Shaping a nanobody against a bacterial FMN reductase-like protein

The starting design is a nanobody that sits with its CDR2 and CDR3 loops against a helix and neighboring loops of its target, a bacterial NADPH-dependent FMN reductase-like domain-containing protein. All structures and outcomes here are computed rather than measured. Residues are numbered sequentially along each chain, without an antibody numbering scheme.

Target: MQFLMFAASLQQNSVNKKLINLAAKLTKNAGHEADLADFNEFDLPLYNADIQNQGFPSNVTHFITRMQKAKGLIISSPEYNFSMPGTLKNLIDWVSRVSPMPWQKQNILLLSASPSLVGGNRGLWCTRIPLECCGALVYPDMFSLASANQAFADDGQLHDAQLQTRLTNTLNGFFSLVEKLST

Starting nanobody: QVQLQESGGGLVQAGDSLRLSCAASGRTDDIRFTGWFRQAPGKEREFVAGIYWNNGATHYADFVKGRFTISRDNVKNTVYLQMNSLKPEDTAVYYCAAVELVFNADDPSEYDYWGQGTQVTVSS

Predicted structure:
Amino acid sequence: MQFLMFAASLQQNSVNKKLINLAAKLTKNAGHEADLADFNEFDLPLYNADIQNQGFPSNVTHFITRMQKAKGLIISSPEYNFSMPGTLKNLIDWVSRVSPMPWQKQNILLLSASPSLVGGNRGLWCTRIPLECCGALVYPDMFSLASANQAFADDGQLHDAQLQTRLTNTLNGFFSLVEKLST
Amino acid sequence: QVQLQESGGGLVQAGDSLRLSCAASGRTDDIRFTGWFRQAPGKEREFVAGIYWNNGATHYADFVKGRFTISRDNVKNTVYLQMNSLKPEDTAVYYCAAVELVFNADDPSEYDYWGQGTQVTVSS
Repeated sequence: MQFLMFAASLQQNSVNKKLINLAAKLTKNAGHEADLADFNEFDLPLYNADIQNQGFPSNVTHFITRMQKAKGLIISSPEYNFSMPGTLKNLIDWVSRVSPMPWQKQNILLLSASPSLVGGNRGLWCTRIPLECCGALVYPDMFSLASANQAFADDGQLHDAQLQTRLTNTLNGFFSLVEKLST
Repeated sequence: QVQLQESGGGLVQAGDSLRLSCAASGRTDDIRFTGWFRQAPGKEREFVAGIYWNNGATHYADFVKGRFTISRDNVKNTVYLQMNSLKPEDTAVYYCAAVELVFNADDPSEYDYWGQGTQVTVSS
């Protein structure tokens, strides 16, 4: 199965980019395909109905096309002010203006990495709300990586073997569910 | 080049059911969304129901909620419209339409491929 994977960060040295890169390796090791994207490929102006009335930005088309080729999405999102980044919310908003709702029945796994002790977990709970409101199937098990500045070895794996196993199990649980829903 | 062929239309009585089929042929690999439209005499073409090919997500016009069901057979490249509890106001020519990407499924101008149409007539 193919999964669209990205970190919801424009920053090049993001800990969420390190997390999604590791998740992409684990996805390939599990026998699945990773469509690993840079978030700047989905960069959009702030949602404005006046812009929409003149036509959808091309990056809305690019995102929807890649999402529809995939069996699910895996997103590693930073937490800003107990919530998702404004750029991720803006992507959700633009895509939601397409009728019928492209988010409907999309399988989504949420990951987060943060230097904080909570690892971005609060932001993921807030991110579920707009996605589920739009009809997405957000996987109940999420993964939050605390102290992420110190969590990655030079090879991109996690220092903590128990966290590495938990991430792997979370991914495999998601893959198993998506496979059953696709039959 | 994609070709769409509707079938299953006819004359029925109010309360009856019909199943319309839309068979796609040619370069169907890039079709992502298929919709049904209808056009009654003297009226504009209006959206009835649509389906995404990738996950089967559906969209229905308000006037058909609960009476019509759209489905797809991935093996046959065919989309079906099951119409139950038919009413005289459902009398129209029914068209299937397909496109690689839709932004507003209700807008006929967004669809690249159209069938010839099939007549549905519901007598009282």

In CDR3, binder L101 rests on T61 and I64 of the target helix, and binder F103 lies against target F56, T61 and V98. The backbones of binder F103 and A105 hydrogen bond with that of target S99. Binder F33, Y52, H59 and A105 gather around target P100, while CDR2 also reaches target Q68, Q104 and K105. Each step changes the parent, the best design so far.

The first step, N54D/V102I, is predicted to weaken binding. In the parent, N54 of CDR2 lies against target Q68, and V102 of CDR3 only grazes target V98, S99 and P100. One change adds a negative charge and the other a methyl group, but the variant has no reliable pose to show which matters.

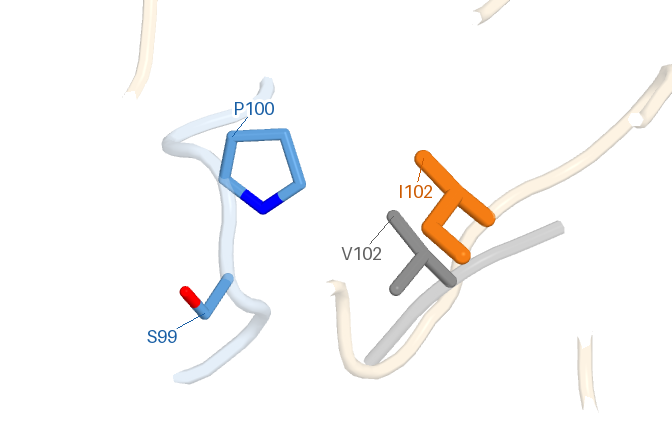
V102I near target S99 and P100, with the old side chain gray, the new one orange and target residues blue. The close-ups each come from a single predicted structure, whose polar contacts are dashed; the text follows the consensus of the predictions, so the two can differ.

With R32Y/A105H, computed binding goes down. R32 of CDR1 lies at the fringe of target Q68 and K69, whereas A105 sits directly on target P100. Histidine might crowd that space, though the pose is uncertain and the two changes cannot be separated.

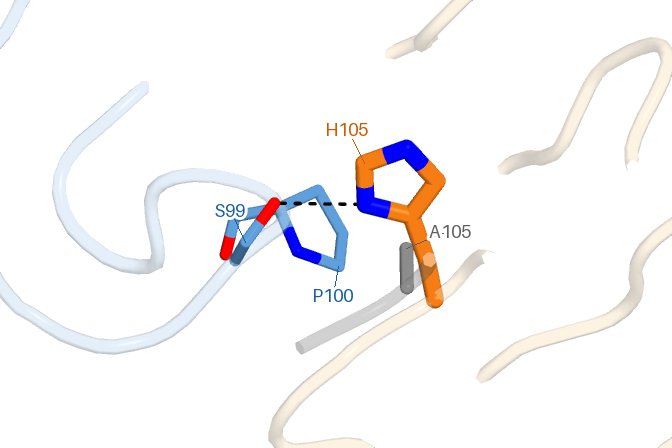
A105H beside target S99 and P100.

F103L is predicted to strengthen binding. Leucine keeps the contacts with target F56, T61 and V98 and the backbone bond to target S99. Since the partners are the same, the smaller, nonaromatic side chain presumably fits this largely hydrophobic patch more comfortably. This variant becomes the parent.

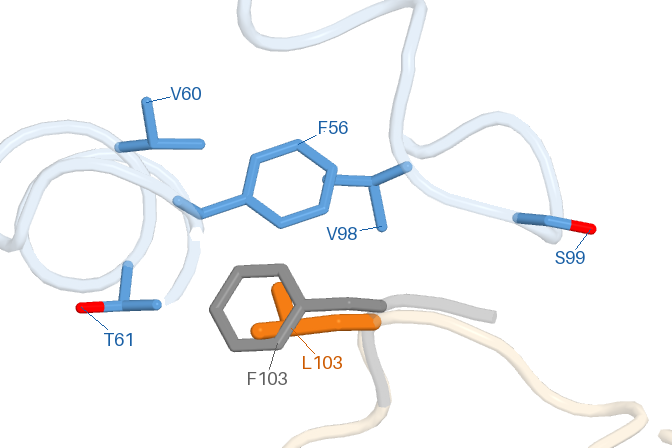
F103L among target F56, V60, T61, V98 and S99.

After Y52E/L101Y, predicted affinity decreases sharply. The parent's Y52 touches target Q68 and P100 and hydrogen bonds to the P100 backbone, while its L101 covers target T61 and I64. Trading a ring for a charge and a leucine for a larger polar ring could disturb both sites, but the model cannot place the variant with confidence.

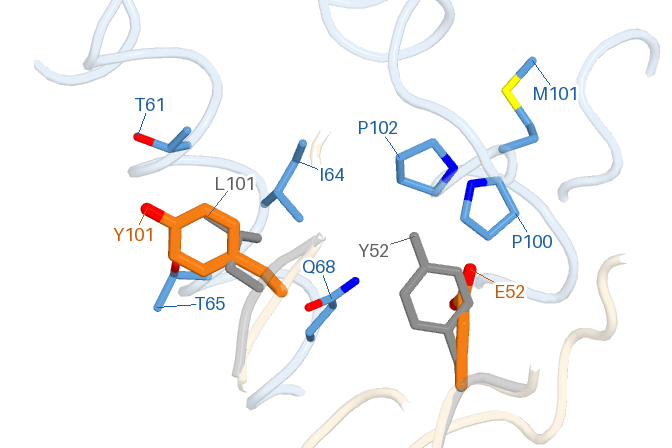
Y52E/L101Y laid onto the parent's pose, with target T61, I64, T65, Q68, P100, M101 and P102.

The R32Y/V102I variant is predicted to bind more tightly. Binder Y32 rests on target Q68, which arginine hardly reached, while I102 remains peripheral. Binder E100 gains a backbone hydrogen bond to Q68, and binder Y52 loses its contact there. A flat ring suits packing against glutamine, although neither change is tested alone. Both are carried forward, and their earlier appearance in losing pairs shows how little a pair says about each member.

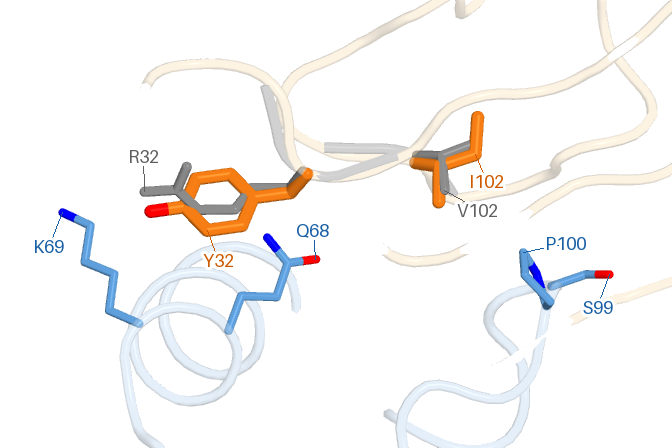
R32Y/V102I with target Q68, K69, S99 and P100.

L103F is predicted to weaken binding greatly. The restored phenylalanine meets the same target residues as leucine, but binder E100 loses its bond to target Q68. The larger ring may displace CDR3, and leucine is now favored in two backgrounds.

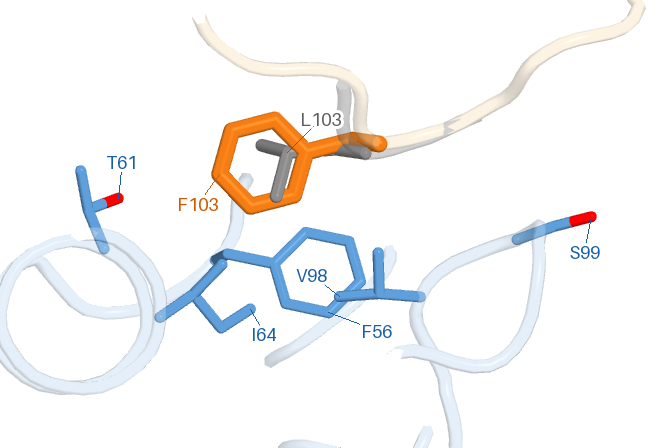
L103F among target F56, T61, I64, V98 and S99.

N54P/N55I makes the nanobody much less likely to bind, by the model. The parent's N54 only skims target Q68, K71 and Q106, but its N55 hydrogen bonds to the target Q104 backbone and touches target K105. Isoleucine cannot make that side-chain bond, and proline restricts the loop, though without a dependable pose these remain guesses.

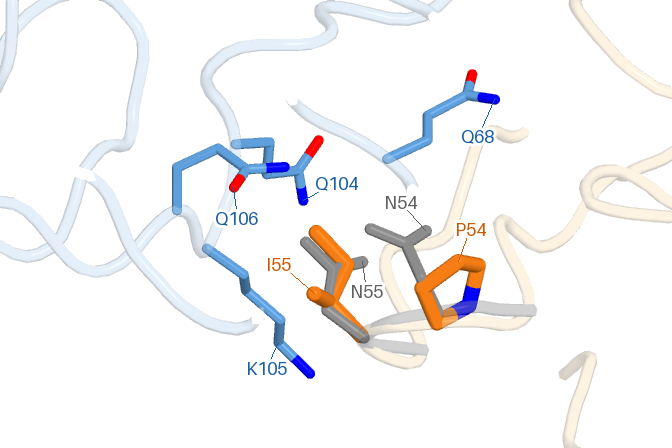
N54P/N55I laid onto the parent's pose, with target Q68, Q104, K105 and Q106.

For N54T, predicted affinity decreases. Threonine forms a hydrogen bond to the target Q68 backbone, and binder Y32 gains contact with target K69. These additions do not explain the decline, and the parent keeps N54.

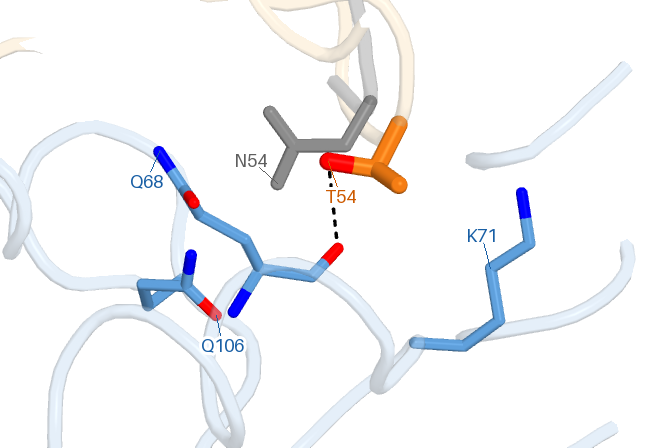
N54T near target Q68, K71 and Q106.

Y52L/G56P is predicted to bind more weakly. Binder L52 still touches target P100 but lacks the hydroxyl to bond with its backbone, and P56, like glycine, scarcely reaches target K105. Binder H59 gains a hydrogen bond to target S99, but binder N55, L101 and A105 lose their links to target Q104, I64 and P100, respectively. Such scattered losses suggest a shifted fit, which either change could cause.

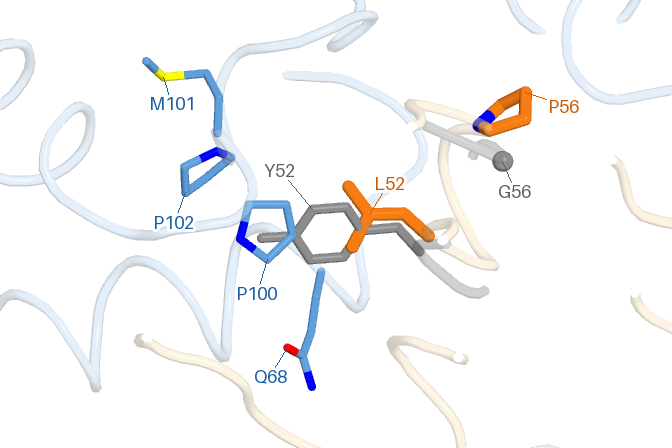
Y52L/G56P with target Q68, P100, M101 and P102.

With N55T/A57T, computed binding goes up. Binder T55 stays against target K105 but gives up the hydrogen bond to the target Q104 backbone. Binder T57 takes over that bond, which alanine's side chain could not make, and keeps touching Q104 while leaving K105. Binder N54 settles on target Q68, and binder N104 loses a backbone bond with target S99. Two short polar side chains seem to suit this edge of the target loop, and the pair enters the parent.

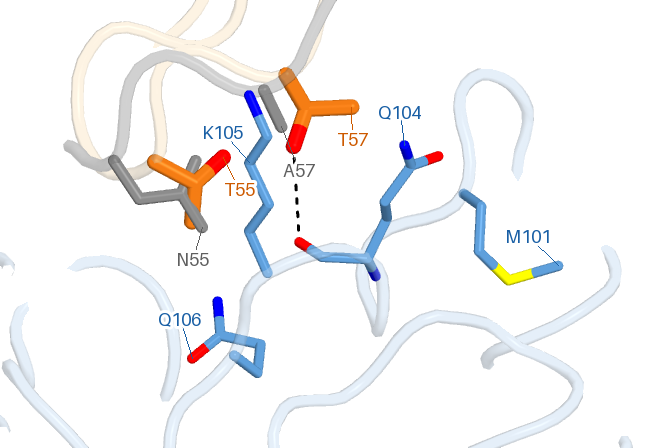
N55T/A57T beside target M101, Q104, K105 and Q106.

Y32I/A105T is predicted to weaken binding markedly. Binder I32 adds target T65 to the Q68 and K69 contacts, and several other contacts appear, including a salt bridge from binder D30 to target K69. However, binder T105 loses the backbone bond with target S99, and binder E100, L101 and L103 let go of target Q68, I64 and V98, respectively. The loosening of CDR3 probably outweighs the gains, though neither change can be singled out.

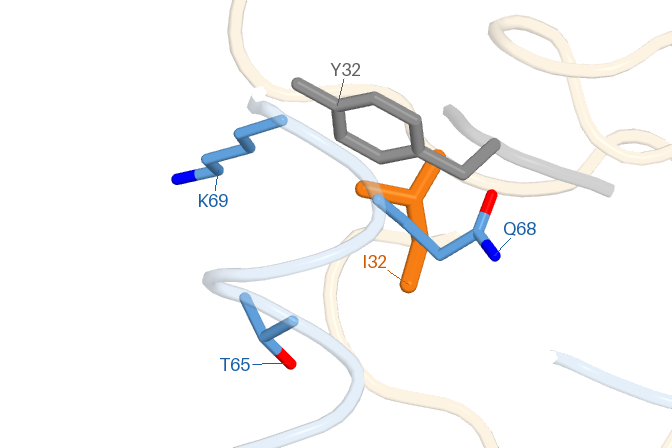
Y32I against target T65, Q68 and K69.

On L103R, computed binding drops steeply. A long, charged side chain replaces the leucine that lies against target F56, T61 and V98. No credible pose emerges, but the cost of burying a charge in a hydrophobic patch is a likely reason.

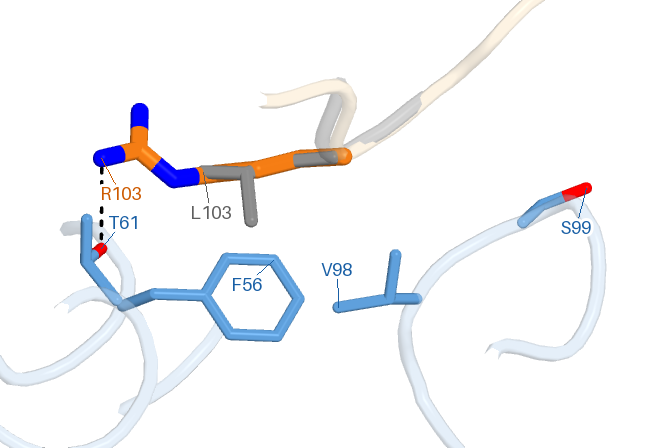
L103R with target F56, T61, V98 and S99.

T55Q leaves the nanobody less likely to bind, by the model. Glutamine touches target K105 just as threonine does, and binder N54 gains a hydrogen bond to the target Q68 backbone. The contacts offer no explanation, although a longer side chain may cost more to hold still.

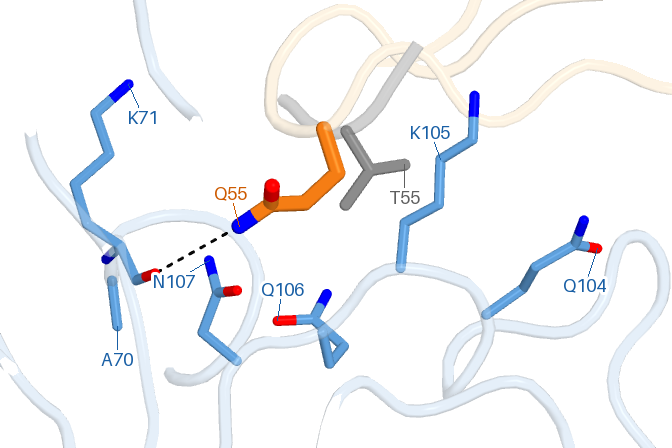
T55Q near target A70, K71, Q104, K105, Q106 and N107.

Predicted affinity decreases with Y32F/T55N. Binder F32 keeps tyrosine's contacts with target Q68 and K69, while binder N55 exchanges packing on target K105 for a hydrogen bond to the target Q104 backbone. With T57 already serving that backbone, the bond may add little, but the missing tyrosine hydroxyl could also matter.

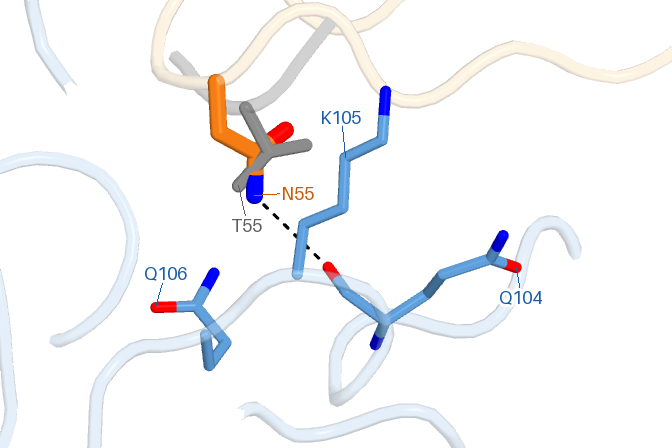
T55N beside target Q104, K105 and Q106.

Y52P/L103I is predicted to bind far more weakly. Proline removes the ring and hydroxyl that engage target P100, and isoleucine moves the branch point of the side chain facing target F56, T61 and V98. The pose is too uncertain to apportion the loss.

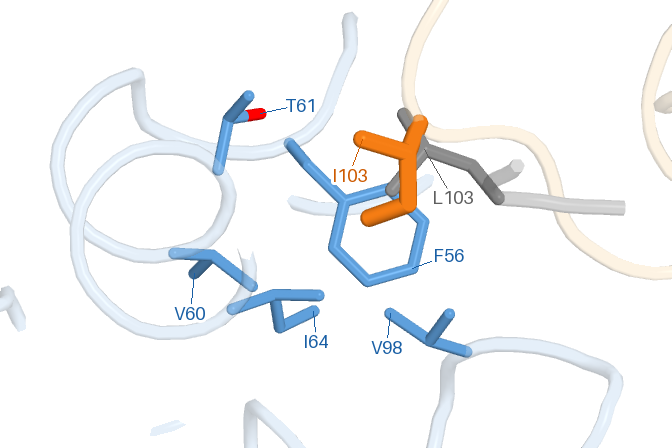
L103I among target F56, V60, T61, I64 and V98.

E100L/L101Y is predicted to weaken binding substantially. Binder L100 touches target T65 but loses the bond to target Q68, and binder Y101 keeps target T61 while leaving I64. Binder Y52 and N54 gain contacts with Q68, yet binder L103 parts from target T61 and binder A105 from target P100. Tyrosine may be too bulky against the helix, though both variants containing it carry a second change.

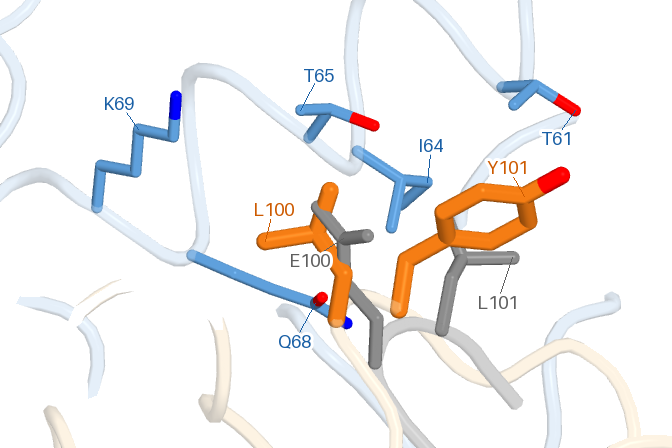
E100L/L101Y with target T61, I64, T65, Q68 and K69.

The best design overall carries R32Y/N55T/A57T/V102I/F103L. It is predicted to bind far more tightly than the start, with moderate confidence in the modelled interface.

Final nanobody: QVQLQESGGGLVQAGDSLRLSCAASGRTDDIYFTGWFRQAPGKEREFVAGIYWNTGTTHYADFVKGRFTISRDNVKNTVYLQMNSLKPEDTAVYYCAAVELILNADDPSEYDYWGQGTQVTVSS

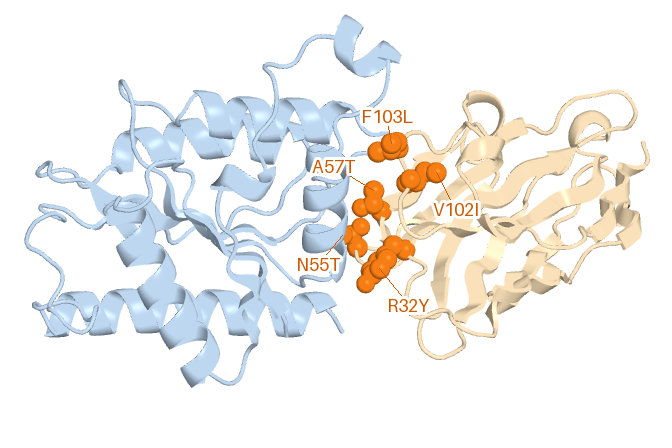
The final complex, with the target pale blue, the binder pale orange and side chains that differ from the start as orange spheres.

The predictions favor a binder that covers target F56, T61, I64 and V98 with medium-sized aliphatic side chains. The clearest preference is leucine at binder position 103, over phenylalanine or arginine, with leucine retained at 101. Target S99 is held through the backbones of binder L103 and A105, and target P100 by binder F33, Y52, H59 and the small A105. On the polar rim, the favored combination places binder Y32 and N54 against target Q68, with a backbone bond from binder E100, and threonines at binder 55 and 57 against target K105 and Q104.

The predictions argue against bulk or charge at binder 103, threonine at 54 and glutamine at 55. On the weaker evidence of paired changes, they also discourage replacing binder Y52, enlarging L101 or A105, and putting proline in CDR2. Extra contacts at the rim do not improve predicted binding when CDR3 loses its hold on the center.